Nanobody mutants against a Streptomyces decarboxylase

The target is 2-oxo-4-hydroxy-4-carboxy-5-ureidoimidazoline decarboxylase from Streptomyces.

Target sequence: MGLHRFNTLAPDDALAALYSCCGSRRWAERVAAHRPYPDLDALLAASDEACYDLTAAELDEALAEESLSPQPLVGARGPGTLAAHTALRAAHAEYERRFRHVFVICLDGYRDDELLDQVLSGIRTRLGNETDEERSVAADELRRLARGRLARLTASTP

Starting nanobody, numbered sequentially like the target: QVQLVESGGGLVQPGGSLRLSCAASRSLTFFVAMGWYRQAPGKERESVASHFRKGFTKYADSVKGRFTISRDNAKNTVYLQMNSLKPEDTAVYYCTTYDKIEGRQSWGQGTQVTVSS

In silico complex, binder last:
Amino acid sequence: MGLHRFNTLAPDDALAALYSCCGSRRWAERVAAHRPYPDLDALLAASDEACYDLTAAELDEALAEESLSPQPLVGARGPGTLAAHTALRAAHAEYERRFRHVFVICLDGYRDDELLDQVLSGIRTRLGNETDEERSVAADELRRLARGRLARLTASTP
Amino acid sequence: QVQLVESGGGLVQPGGSLRLSCAASRSLTFFVAMGWYRQAPGKERESVASHFRKGFTKYADSVKGRFTISRDNAKNTVYLQMNSLKPEDTAVYYCTTYDKIEGRQSWGQGTQVTVSS
Repeated sequence: MGLHRFNTLAPDDALAALYSCCGSRRWAERVAAHRPYPDLDALLAASDEACYDLTAAELDEALAEESLSPQPLVGARGPGTLAAHTALRAAHAEYERRFRHVFVICLDGYRDDELLDQVLSGIRTRLGNETDEERSVAADELRRLARGRLARLTASTP
Repeated sequence: QVQLVESGGGLVQPGGSLRLSCAASRSLTFFVAMGWYRQAPGKERESVASHFRKGFTKYADSVKGRFTISRDNAKNTVYLQMNSLKPEDTAVYYCTTYDKIEGRQSWGQGTQVTVSS
């Protein structure tokens, strides 16, 4: 939908659309409450600001919603072998066991044939992080995911 | 493509009760939100009740305390329990869902609720 349509959605419709971008109730309520936005840059800035303001518990809420809202497996859209997809599932499981939340990564700007390698490389690198460091990285990746989803949501014309 | 099949509408006297059902062709966990809208003749369609993830619900002021939205994940079904019905509740009631992949909204065909003496 376009930005104008987003700005004029009924409150419940706006919340629903925002939940498709990020599973935090506070984030969705804050972004919806500050409508109307004059342009996309203002909307995306509000998205970023609402993400920066999340508490640890609210970040956990958003990360849990990512695991309950199956984003297509990263890499499933590009070419890959059964062995590569098995390795991807195993790497995700190892990450979740260690950090107790889903692995999130924003892949905006990569070609489809790069996605699998970026995810596998990202998981390997981030498995080496200390817990607090990884929570900061995950929070920033979630912010970038929400921002990109929101930009795509509001770039389409009905 | 999500299919939504509504049932439970009908004619009821003021003060009566009805329970609307909406069977979805997909697991309810696929949706980020689901809800009920209604449209009375000559009026715009309005939100009645919404059910978001984690049990968060919202209601129109005109139905608070009388209507309850709920879900049964095992049956892939969303319900609207309507109590203490008033003539003003007469409308076609529509089930709606928003999917989690693109936030795309889907609609049922609607079920008529008529509250009349």

All structures and binding outcomes are computed, and none has been tested by experiment.

Once Q105K is made, the binder is predicted to grip the target far more loosely than the starting design does. Gln105 in CDR3 only grazes target Asp13. Lysine could in principle pair with that carboxylate, yet the mutant has no reliable pose, which the contacts do not explain. The starting design is kept.

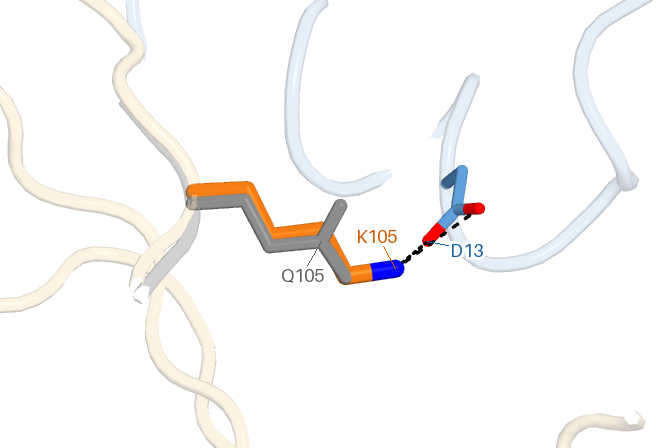
Q105K beside target Asp13, with the old side chain gray, the new one orange and the target blue. In every panel, a dashed line is a polar contact in that particular model; the discussion ignores those that don't recur across predictions.

In the R53S/Y98T/K100R mutant, predicted recognition of the target improves over the starting design. In CDR2, Ser53 hydrogen-bonds to target Glu65, where Arg53 formed a salt bridge. In CDR3, Arg100 takes up that bridge and rests against target Leu68, whereas Lys100 bonded to the Leu68 backbone and touched target Ser69. Thr98 keeps the tyrosine's contact with target Ala16 but loses its hydrogen bond to target Asp13, which now bonds to binder Gln105. Binder Lys54 and Ile101 gain contacts with target Ala64 and Pro70, respectively. Engaging Glu65 from two loops may explain the gain, and all three replacements are carried forward.

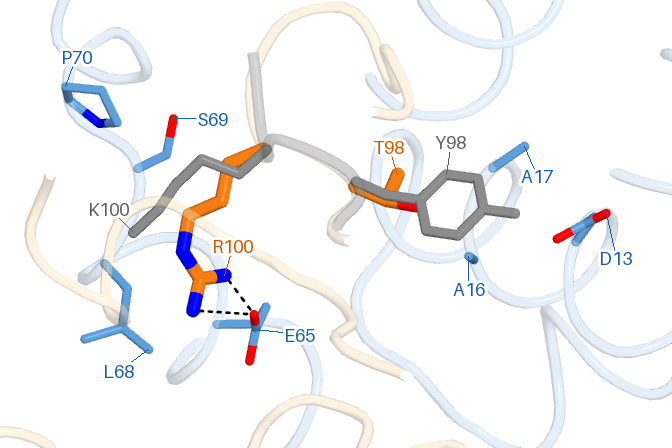
K100R and Y98T with target Asp13, Ala16, Glu65, Leu68 and Ser69.

In the K54G/Q105K mutant, the modeled interaction is strengthened, making this the best design so far. Gly54 trades the lysine's contact with target Ala64 for a backbone hydrogen bond to target Glu65, perhaps aided by glycine's flexibility. Lys105 turns the hydrogen bond to target Asp13 into a salt bridge. Since Q105K alone harms the starting design, its effect appears to depend on the surrounding residues.

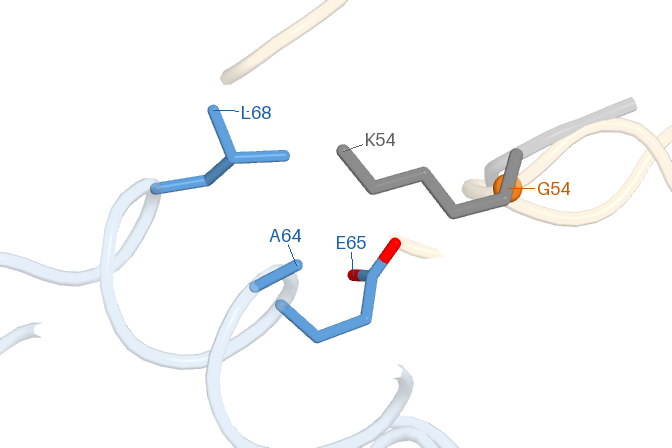
K54G with target Ala64, Glu65 and Leu68.

Together, T29F, R100E and G103R in the binding loops are predicted to strongly disfavor binding. Binder Thr29 and Gly103 only brush target Leu68 and Ser20, respectively, but Arg100 pairs with target Glu65. The mutant cannot be placed with confidence, plausibly because Glu100 would face another negative charge, and it is dropped.

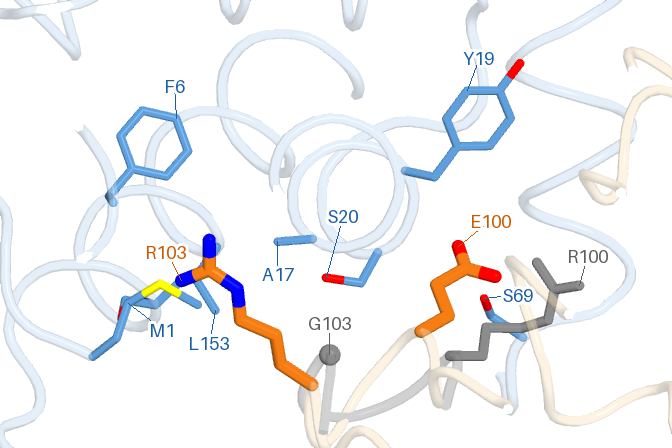
R100E and G103R overlaid on the earlier pose, with target Tyr19, Ser20 and Ser69.

For the S53P/K105E mutant, the computed strength of binding falls far below that of the best design so far. Proline lacks the hydroxyl that Ser53 offers target Glu65, and Glu105 would set an acid against target Asp13 in place of a salt bridge. Either could explain the lack of a dependable pose, and neither is kept.

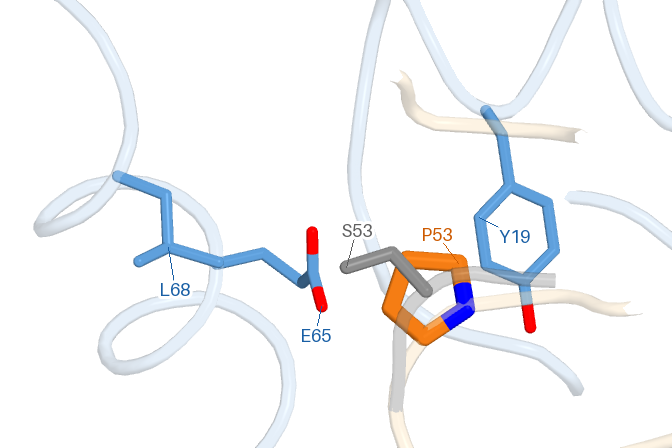
S53P overlaid on the earlier pose, with target Tyr19, Glu65 and Leu68.

Once S50R, S53K and R100Y are made, the binder is expected to hold the target much more loosely. The replaced serines hydrogen-bond to target Asp12 and Glu65, and Arg100 also pairs with Glu65. Long basic side chains complement those acids but may not fit, while tyrosine cannot form a salt bridge. No convincing pose emerges, and the mutant is discarded.

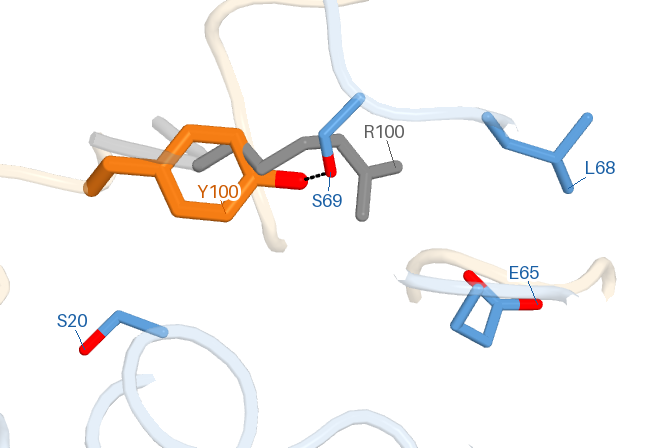
R100Y with target Ser20, Glu65, Leu68 and Ser69.

In the F52Y/T98N/R100W mutant, predicted recognition is far poorer than in the best design so far, which stands. Binder Phe52 lies against target Leu15, Ala16 and Tyr19, and binder Thr98 also meets Ala16. Added polarity on this largely nonpolar patch may be costly, as may losing the charge of Arg100, but the new contacts are uncertain.

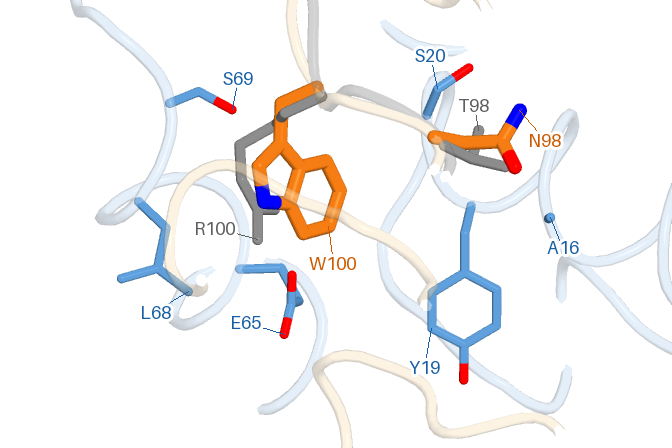
R100W and T98N overlaid on the earlier pose, with target Ala16, Glu65 and Leu68.

In the S50F/F52Y/S53E mutant, the computed interaction is greatly weakened. Phe50 cannot reproduce the serine's hydrogen bond to target Asp12, Tyr52 adds a hydroxyl to a hydrophobic contact, and Glu53 probably repels target Glu65. Without a trustworthy pose these remain inferences, and the replacements are dropped.

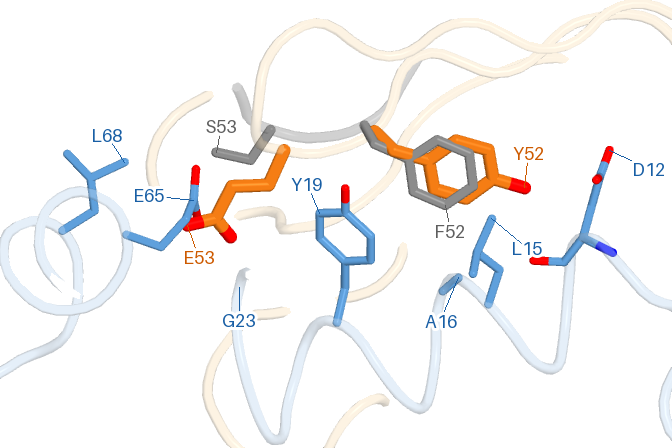
F52Y and S53E overlaid on the earlier pose, with target Leu15, Ala16, Tyr19 and Glu65.

D99S and R100T within CDR3 together weigh heavily against predicted binding. Asp99 scarcely reaches target Ser20, whereas Arg100 engages target Glu65, Leu68 and Ser69. Short, neutral Thr100 is thus the likelier reason that no clear pose is found, though its effect is not isolated. Neither replacement is retained.

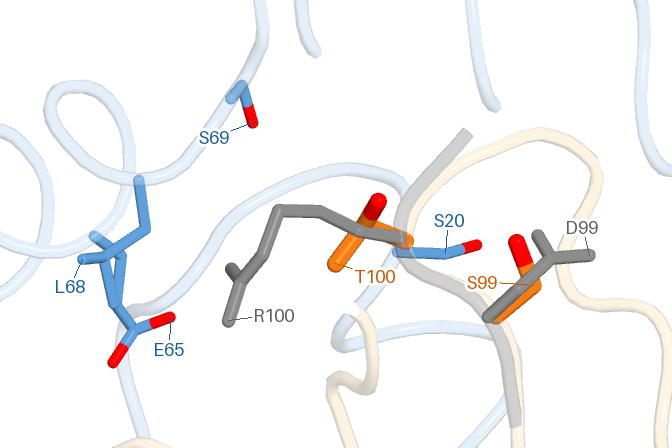
R100T and D99S overlaid on the earlier pose, with target Ser20, Glu65, Leu68 and Ser69.

For the S50D/G54L/G103E mutant, the expected strength of binding shrinks sharply. Asp50 would confront target Asp12, the serine's partner, with a like charge. Leu54 may disturb the glycine's backbone bond to target Glu65, and Glu103 adds bulk at a marginal contact with target Ser20. The mutant's placement is unresolved, and it is set aside.

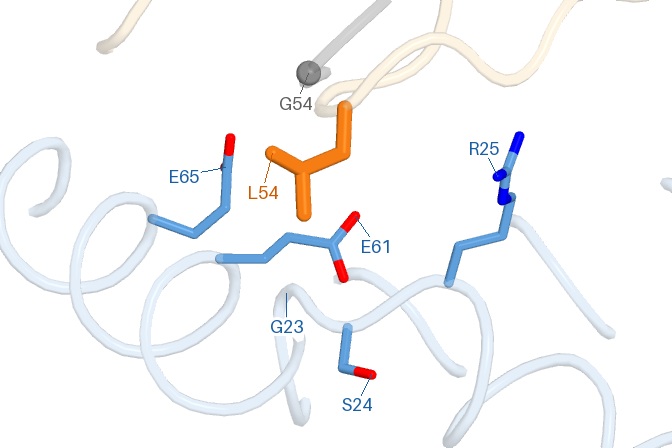
G54L with target Arg25, Glu61 and Glu65.

Once D99H and R100Y are made, the modeled grip is far looser than that of the best design so far, which is kept. Asp99 has only a faint contact with target Ser20 to lose, so removal of the salt bridge from Arg100 to target Glu65 is again the main suspect. No reliable pose shows where the new rings would sit.

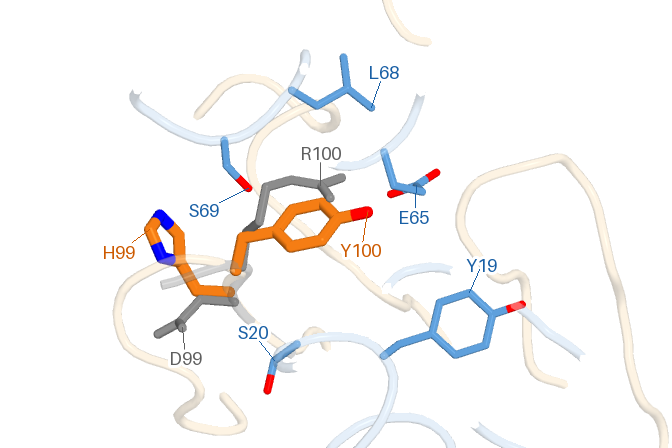
R100Y and D99H overlaid on the earlier pose, with target Ser20, Glu65 and Leu68.

In the K58R mutant, predicted recognition is improved over the best design so far. Arg58 in CDR2 preserves the lysine's salt bridge to target Asp12 and now also leans on target Leu15. The longer side chain with its flat guanidinium group probably helps by reaching nonpolar surface while still pairing with the acid. The replacement is carried forward.

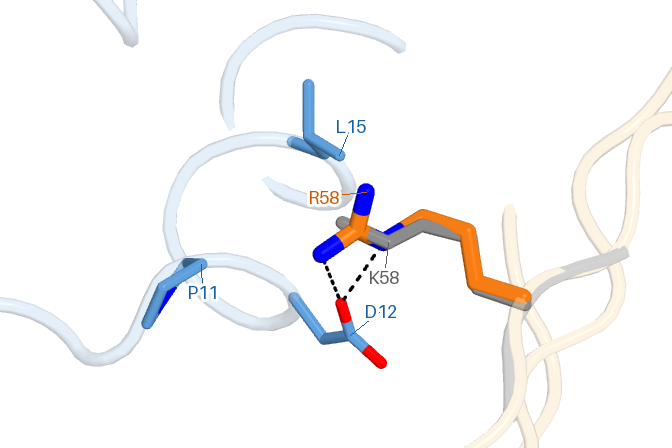
K58R with target Pro11, Asp12 and Leu15.

In the V32G/T98V mutant, the predicted interaction is much weaker. Before the change, Val32 in CDR1 sits against target Tyr19 and Ser20, and Thr98 against target Ala16. The mutant docks differently, with Gly32 skimming target Ser67 and Glu96 and Val98 meeting target Leu68. Losing the side chain at position 32 may unseat the binder from the helix. The mutant is dropped.

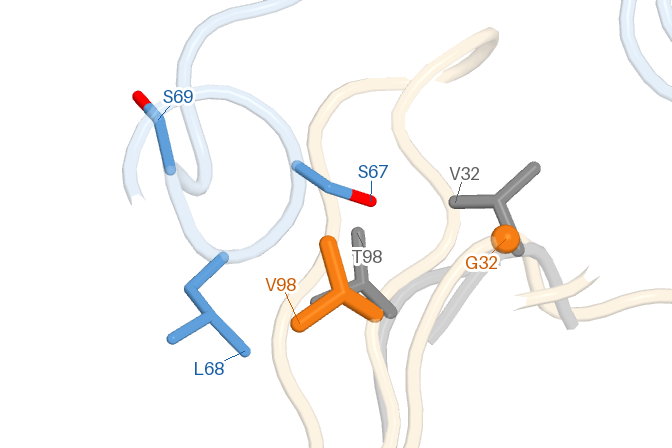
V32G and T98V, with the old binder overlaid on the new pose, near target Ser67, Leu68 and Ser69.

S53R, F56R and T98Y in the binding loops are together predicted to strongly disfavor binding. Arg53 and Tyr98 restore starting residues at the contacts with target Glu65 and Ala16, but may no longer suit the altered loops. Arg56 puts a positive charge where Phe56 lies against target Arg25, suggesting repulsion. No credible pose results, and none of the three is kept.

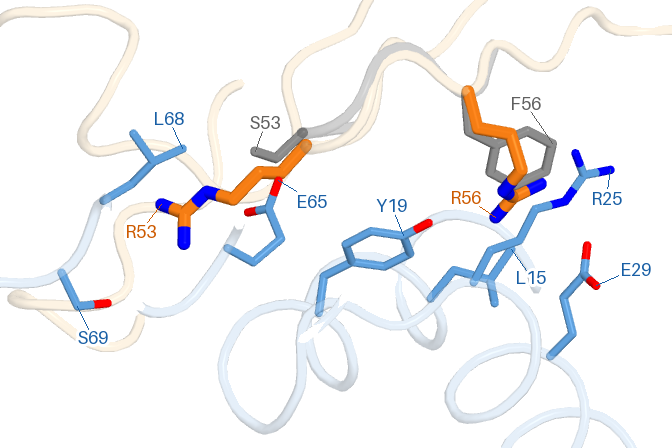
S53R and F56R overlaid on the earlier pose, with target Arg25, Glu29 and Glu65.

For the A33I/S50T/R58Q mutant, the computed strength of binding drops steeply. The replaced residues contact target Ala16, Asp12 and Leu15. In the mutant's altered pose, Ile33 meets target Ser67, Thr50 has no consistent partner, and Gln58 only grazes target Asp60 and Ala64. Crowding at position 33 or the lost salt bridge may drive the shift, and the mutant is discarded.

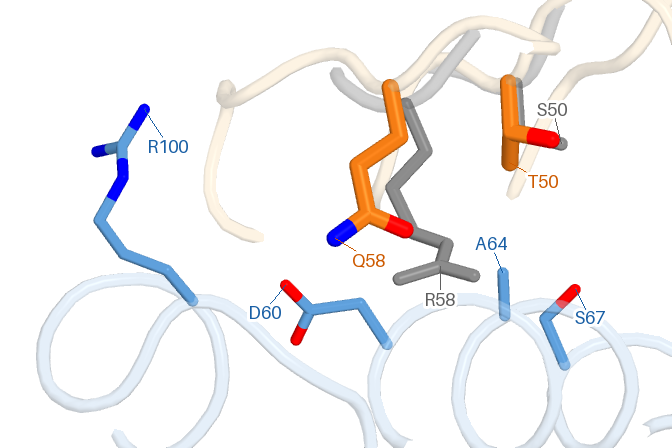
R58Q and S50T, with the old binder overlaid on the new pose, near target Asp60, Ala64 and Ser67.

The best design overall carries R53S, K54G, K58R, Y98T, K100R and Q105K. Its interface is modeled with confidence, and it is predicted to bind far better than the starting design.

Final sequence: QVQLVESGGGLVQPGGSLRLSCAASRSLTFFVAMGWYRQAPGKERESVASHFSGGFTRYADSVKGRFTISRDNAKNTVYLQMNSLKPEDTAVYYCTTTDRIEGRKSWGQGTQVTVSS

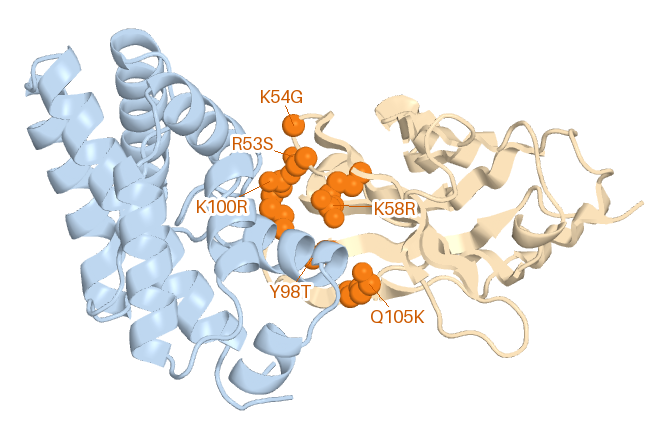
The final complex, with the target pale blue, the binder pale orange and side chains that differ from the start as orange spheres.

The predictions favor a binder that meets three target acids with positive charges and hydrogen bonds. Target Asp12 takes binder Arg58, preferred over lysine, along with Ser47 and Ser50. Target Asp13 takes binder Tyr37 and Lys105, the latter favored only alongside other replacements. Target Glu65 takes binder Arg100, Ser53 and the Gly54 backbone. Binder Val32, Ala33, Phe52 and Thr98 supply compact or aromatic side chains against the target helix from Leu15 to Ser20, while binder Phe56 and Ile101 cover target Arg25 and Pro70.

The predictions disfavor mutants that set acids opposite the target's acids, remove the positive charge at binder position 100, enlarge binder Ser50, strip the side chain from binder Val32 or bring a positive charge toward target Arg25. These cautions all come from combined replacements, so the cost of each alone is uncertain.